The target is the protein GrpE from Ligilactobacillus equi: MTDKYYRAEAEMANMTKRMKKEQEQILKYQGQDLIKEILPSLDNLNRALEIEVDDEASVQLKKGVEMVASGVENALKNHHVEKIASLGEKFDPTKHQAVQSVPVEDGQEADTIVQVFQDGYMLKDRVLRPAMVVVAQ

The starting binder is a nanobody: QVQLAETGGGLVQPGGARTLSCAASESILIMISLGWYRQAPGKPRELVAEIVGDGFTRYGDSLKGRFTISRDNAANTVNLQMNNLAPEDTALYYCNAKRRIRDRSYSYWGQGTQVTVSS

Co-folded model of the target and the binder:
């Protein structure tokens, strides 16, 4: 066996390890573009749930929409997509985007989130979309 | 305190069109919903149109697709386009905005603008 043969074997082994690591990174965040495209539809479901209704048919339809929205969020959670904790939390500029501030009330800490008008989401350790919030200052 | 100011009311001929506008003293981007309601003399106030967040809309049952609500984020207004107006559309039209802060819900109302459709 020549030295060229053993060196070629080692180079192939190193290439295989590098390709395996690259594949692992691709798989780690696989589907993020699809998830980003689904989020606006999930926002619309949640907005529909904020409508006040008083007739029996509309109340039953709203319950059905609530089940669909919960099912989508559970499916996202099963694939490591989680809602960013926001309401009542301390503002974190890596996860939240402040679009307005309001005065701090008695007993409340500054930089606390007091309103969430669009949820943020993470895929594992990556922020897909920040939460859009109002902070107390 | 959010202040709302309606404009665009007045006298309209049957079959006519009119756009109502509501200017808000705070950003409309942070409101849960923005809406138009109306009240004719001797009748209860009724929903005309509501927009939730920046996309979902609903309308009162009796409007038959003649009215369209929209928001103008640059102008900070919510608008109501009314087409094919009839005498039964005569009413005082109110702008409404709803907001939630710290789990408390707030509802704000304008003074109203009168739309009168002559018979």
């Amino acid at each position: 066996m020549t030295d060229k043969y053993y060196r070629a074997e080692a180079e192939m082994a190193n290439m295989t390890k590098r390709m395996k690591k690259e594949q692992e990174q691709i798989l780690k965040y696989q589907g993020q573009d699809l998830i980003k495209e689904i989020l606006p539809s999930l926002d619309n479901l949640n907005r529909a749930l904020e409508i006040e209704v008083d007739d029996e048919a509309s109340v039953q339809l709203k319950k059905g929409v609530e089940m669909v929205a919960s099912g989508v969020e559970n499916a996202l959670k099963n694939h490591h997509v989680e809602k960013i904790a926001s309401l009542g939390e301390k503002f974190d500029p890596t996860k939240h985007q402040a679009v307005q501030s309001v005065p701090v009330e008695d007993g409340q800490e500054a930089d606390t989130i007091v309103q969430v008008f669009q949820d943020g989401y993470m895929l594992k350790d990556r922020v897909l979309r920040p939460a859009m919030v109002v902070v107390a200052q | 305190q959010v202040q709302l100011a309606e404009t665009g009311g007045g006298l309209v001929q049957p079959g006519g069109a009119r756009t109502l506008s509501c200017a808000a003293s705070e950003s409309i981007l942070i409101m849960i919903s923005l809406g138009w309601y109306r009240q004719a003399p001797g009748k209860p106030r009724e929903l005309v149109a509501e927009i939730v967040g920046d996309g979902f809309t609903r309308y009162g049952d009796s409007l038959k697709g003649r009215f369209t609500i929209s928001r103008d984020n640059a102008a900070n207004t919510v608008n109501l386009q009314m087409n094919n107006l009839a005498p039964e559309d005569t009413a005082l039209y109110y702008c409404n905005a709803k907001r939630r802060i710290r789990d408390r819900s707030y509802s704000y109302w304008g003074q109203g603008t009168q739309v009168t459709v002559s018979s």

The site spans a helical region of the target around R47 and I51, and a region of strands and loops that includes Q100, E105, V114 and Q115. Residues are numbered sequentially along each chain, not by an antibody scheme. All structures and binding effects described here are computed, not measured.

What happens with D54L/R58T in CDR2, where D54 forms a salt bridge with target R47, and R58 touches target I51 and hydrogen-bonds to the E52 backbone? The candidate is inferior to the start by the score. It cannot be placed reliably on the target, so the loss of those polar contacts is only a possible cause.

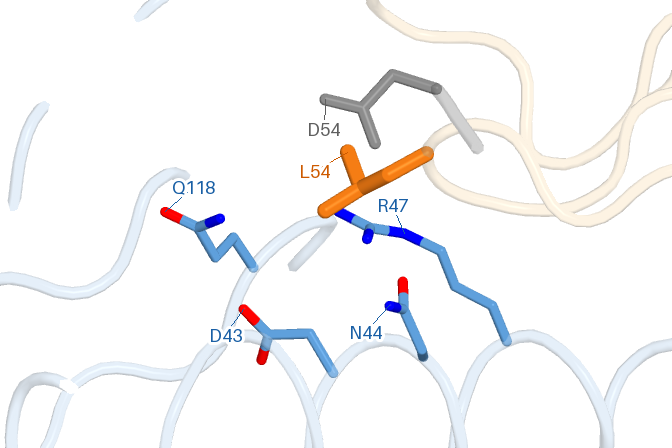
D54L is overlaid on the earlier pose near target N44 and R47, with the old side chain gray, the new one orange and target residues blue. In every panel, a dashed line is a polar contact in that particular model; the text follows the consensus of the predictions, so the two can differ.

How does I32M/D54R fare, changing the residue against target E50 and reversing the charge opposite target R47? By the score it is far inferior, and its binding mode is uncertain. Repulsion between the two arginines may contribute.

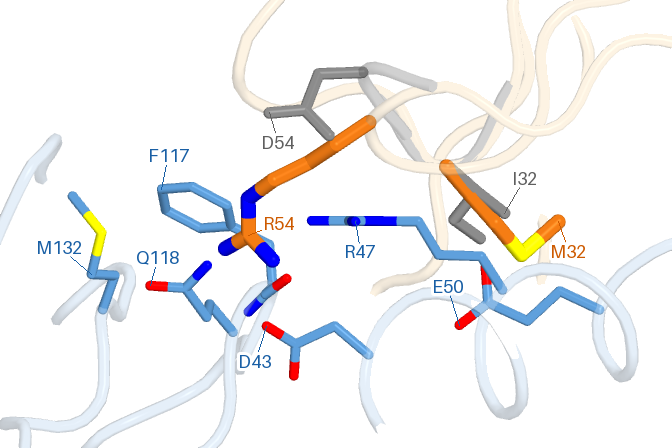
D54R and I32M are overlaid on the earlier pose near target R47, E50 and F117.

Binder V52 rests on target R47 and I51, K98 has no stable partner, D103 grazes target L87, and R104 pairs with target E105. What does V52A/K98R/D103F/R104H do? It is far inferior to the start. With four mutations and no dependable structure, the cause stays open.

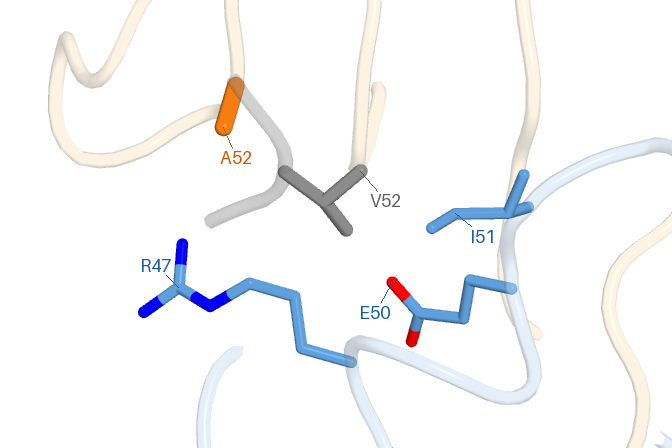
V52A is shown beside target R47, E50 and I51.

What about I101L/D103G in CDR3, where I101 lies against target V114 and D103 brushes target L87? This candidate is superior by the score and becomes the current lead. L101 keeps the V114 contact, while G103 has no lasting partner. Leucine may fit better, or glycine may relax the loop; the contacts do not say.

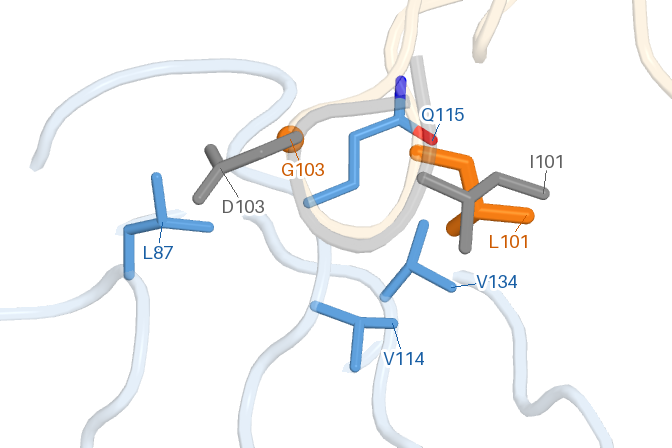
I101L and D103G appear with target L87, V114 and Q115.

Binder L29 sits on target F117, binder E50 skims target I51, G55 has no regular contact, and S105 just reaches target E52. Where does L29I/E50V/G55I/S105R land? Superior by the score, it takes over as the current lead. R105 forms salt bridges with target E50 and E52, I29 stays on F117, I55 grazes target N44, and V50 has no steady partner. Elsewhere, binder K98 and R58 engage target E52 and F56 reaches N44, while I32 leaves target E50. A positive charge between two acids plausibly helps, though its effect is not isolated.

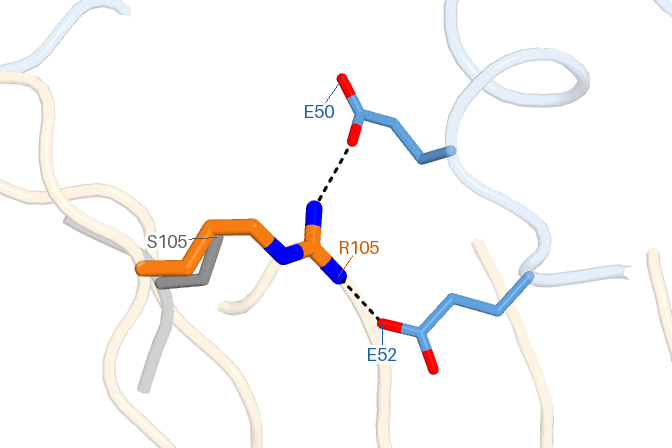
S105R is shown with target E50 and E52.

Binder E26 hydrogen-bonds to target Q100, while R102 pairs with target E105 and hydrogen-bonds to Q108 and the backbones of P103 and V114. What follows from E26R/R102F? The score rates it inferior. F102 keeps the backbone bond to V114 and adds packing on target V102 and A136, but R26 hardly reaches Q100. The extra nonpolar contact apparently does not repay the lost polar bonds.

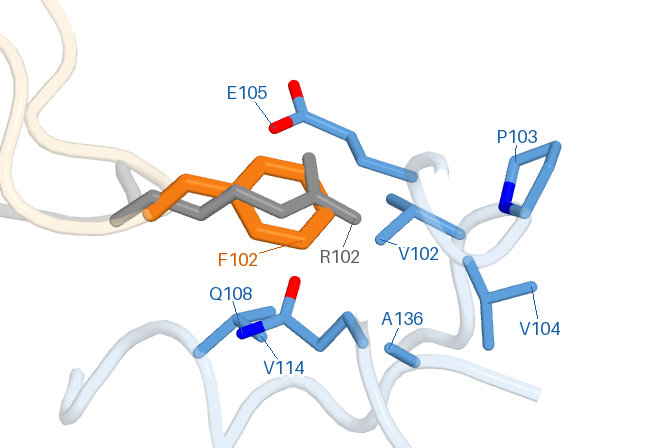
R102F appears among target V102, E105, Q108, V114 and A136.

How does R99N/L101H compare, given that R99 hydrogen-bonds to target Q100 and Q115 and L101 covers target V114? It is far inferior to the current lead. H101 lies against target V102 and V114, but N99 only brushes Q115. Asparagine is probably too short to span the glutamines, and histidine may be too polar for the valines.

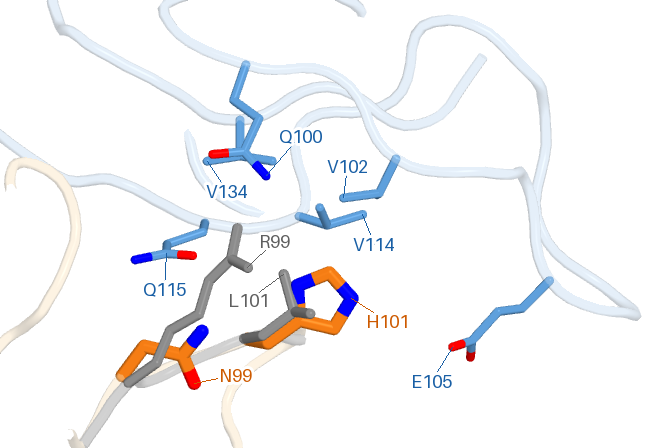
L101H and R99N are shown with target Q100, V102, V114 and Q115.

What does I29P/V52A bring, with I29 on target F117 and V52 on target R47 and I51? The two designs are about level by the score, so the current lead stays. P29 retains F117 and A52 retains I51. Other contacts shift both ways and may cancel: binder R58 gains packing on I51, for example, while F56 loses it.

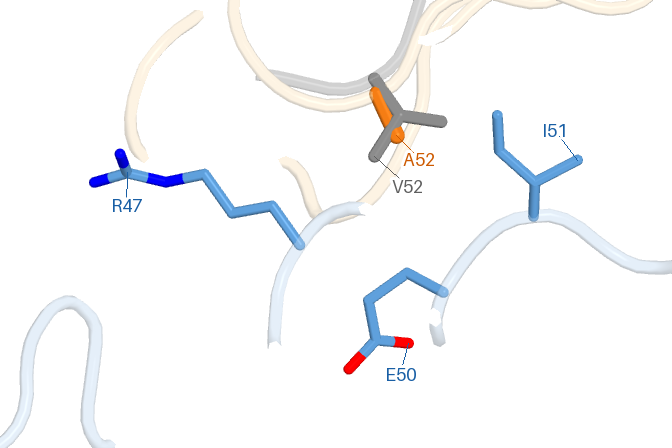
V52A appears near target R47, E50 and I51.

And what of V52A/F56V, which also shrinks the aromatic side chain lying across target N44, R47, A48 and I51? This pairing is superior by the score and becomes the current lead. A52 touches R47 and I51, and V56 keeps N44, R47 and A48. Binder V50, I55 and I30 settle onto target I51, N44 and F117 respectively, although K98 loses its salt bridge. The smaller side chains may together let CDR2 sit closer to the helix.

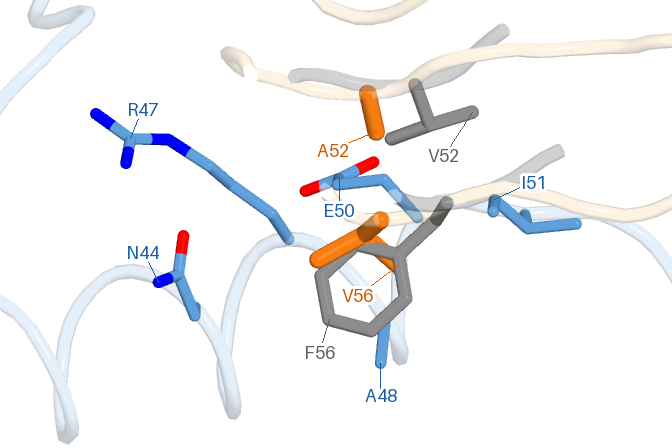
F56V and V52A are shown against target N44, R47, A48 and I51.

Binder R58 now touches target I51 and V53, bonds to the E52 backbone and pairs with D55, while L101 remains on target V114. What is the effect of R58K/L101N? The result is inferior by the score. K58 keeps only the packing, N101 scarcely meets V114, and the hydrogen bonds to target Q100 disappear. Charge alone may not replace arginine's bonding geometry, and asparagine seems a poor partner for valine.

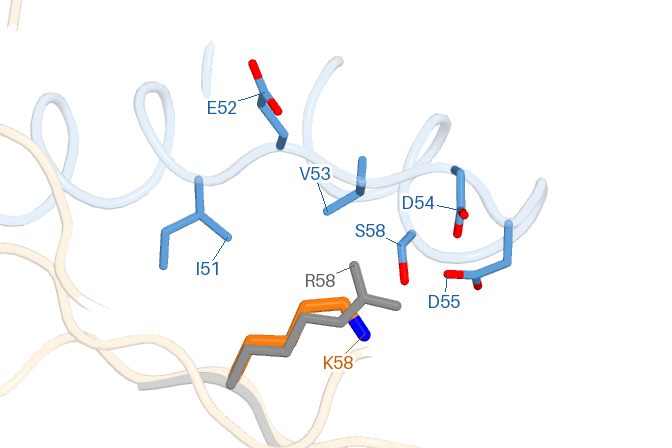
R58K appears with target I51, E52, V53 and D55.

What if V56D/R58Q/L101M/R102Y changes both regions, replacing the CDR2 contacts around target R47 and D55 and the CDR3 contacts with target V114 and E105? The candidate is far inferior and has no reliable placement. It may suffer from losing two arginines while putting a charge at a packing position.

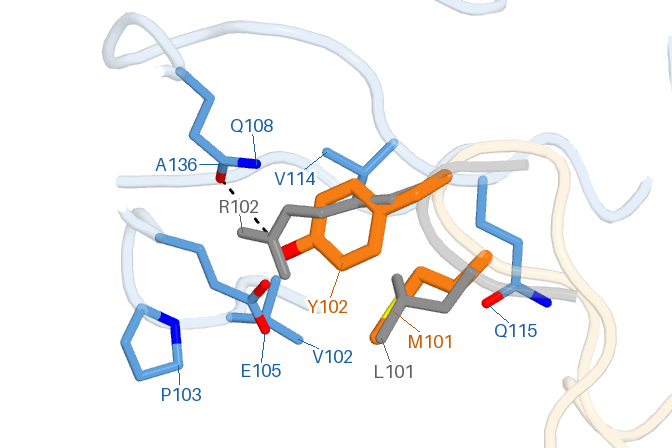
R102Y and L101M are shown near target E105, Q108 and V114.

How does E26Q/V56Y/L101T/R102S do, altering the partners of target Q100, A48, V114 and E105 respectively? By the score, it is far inferior. Its contacts cannot be modelled with confidence, but serine presumably cannot reproduce the polar network of R102.

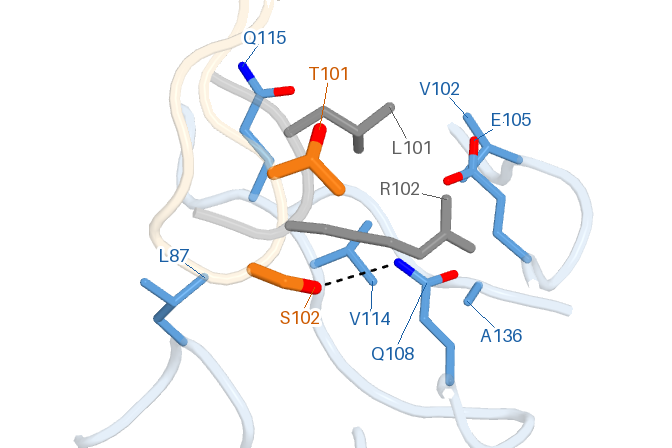
R102S and L101T appear beside target E105, Q108 and V114.

What happens when R99Y/R102H puts rings in place of the arginines facing the target's Q100 and Q115 pair and its E105 loop? The design is far inferior to the current lead. H102 holds Q108 and V114 but loses E105 and P103, Y99 merely grazes Q115, and binder E26 releases Q100. Both positions seem to benefit from arginine's reach and multiple hydrogen-bond donors.

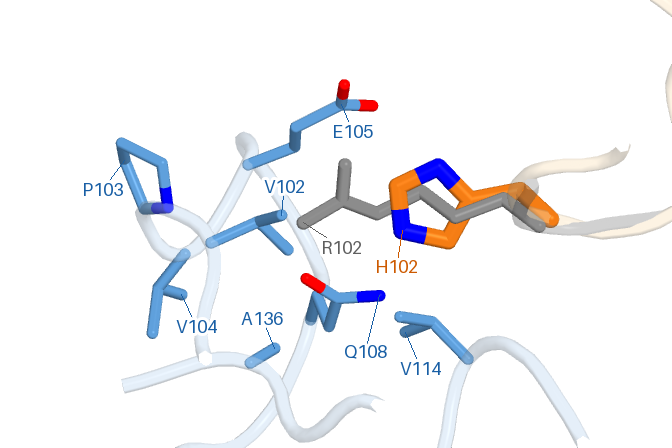
R102H is shown with target P103, E105, Q108 and V114.

Binder I30 touches target F117 and makes a backbone hydrogen bond with Q115. How does I30L/R58N/R99K/L101M turn out, which also replaces the partners of target D55, Q100 and V114? It proves far inferior by the score. L30 and M101 keep their contacts and add others, whereas N58 and K99 lose their polar bonds, making the arginine replacements the likelier cause.

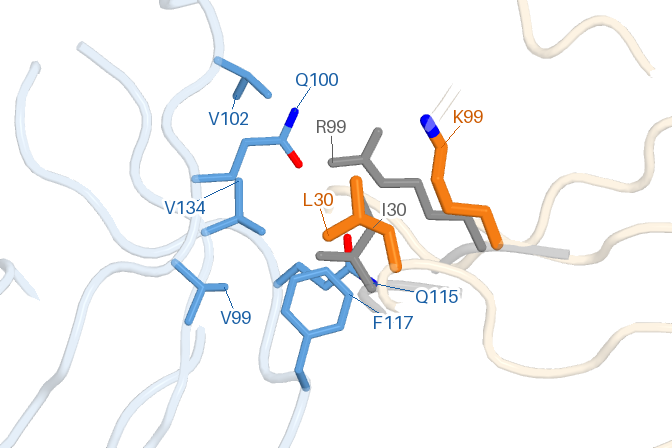
I30L and R99K appear with target Q100, Q115 and F117.

Binder V50 and A52 meet target I51, R102 pairs with target E105, and R105 with target E50 and E52. What comes of V50L/A52K/R102T/R105K? The score marks it far inferior, and no trustworthy pose emerges. K52 may crowd or repel target R47, and T102 cannot form a salt bridge.

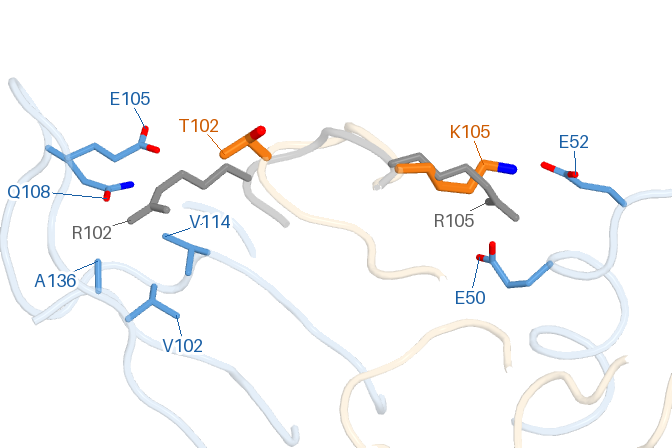
R102T and R105K are overlaid on the earlier pose near target E50, E52, E105 and V114.

Where does I29V/R104T stand, with I29 resting on target F117 and R104 now only skimming target E105? It roughly ties by the score and is not carried forward. V29 still reaches F117 and T104 has no steady contact, suggesting some latitude at both positions.

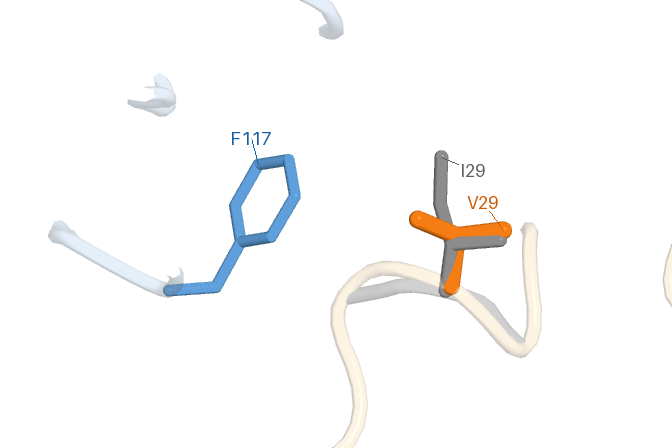
I29V is shown beside target F117.

What does I55Y/R58T do, where I55 lies on target N44 and R58 engages target I51, E52, V53 and D55? It is far inferior by the score. Y55 keeps N44, but T58 retains only I51, and binder V56 loses target R47. The lost reach of R58 is a likely cause, though tyrosine's bulk may contribute.

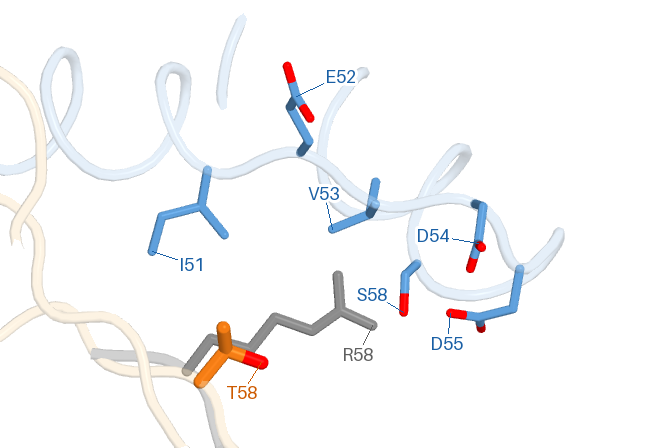
R58T appears with target I51, E52, V53 and D55.

The best design overall carries L29I/E50V/V52A/G55I/F56V/I101L/D103G/S105R. It is far superior to the start by the score, with a confidently predicted interface. Its sequence is: QVQLAETGGGLVQPGGARTLSCAASESIIIMISLGWYRQAPGKPRELVAVIAGDIVTRYGDSLKGRFTISRDNAANTVNLQMNNLAPEDTALYYCNAKRRLRGRRYSYWGQGTQVTVSS

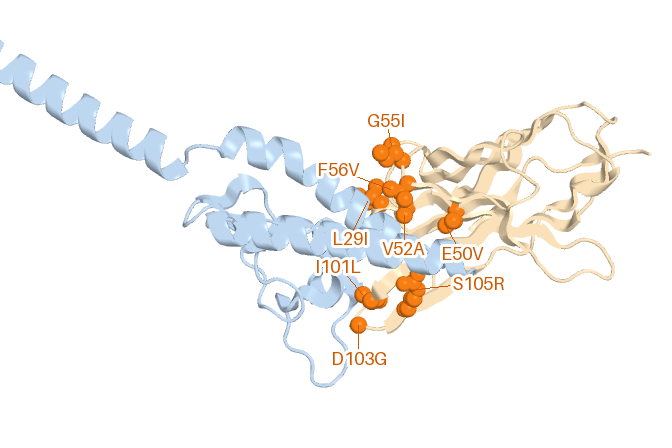
The final complex shows the target in pale blue and the binder in pale orange, with side chains that differ from the start as orange spheres.

Against this target, the predictions favor arginines that reach acidic and polar groups: binder R58 for target D55 and the E52 backbone, R99 for target Q100 and Q115, R102 for target E105 and Q108, and R100 and R105 for the acidic patch at target E50 and E52. Binder E26 adds a hydrogen bond to Q100.

They also favor aliphatic packing: compact V50, A52 and V56, together with I55, along the target stretch from N44 to I51, L101 on target V114, and I29 and I30 on target F117. Binder positions 29 and 104 appear tolerant. Because mutations always come in groups here, each single-position preference is an inference. The predictions argue against replacing R58, R99 or R102, putting polar side chains at 101 and, less certainly, removing D54 or adding charge at binder positions 52 and 56.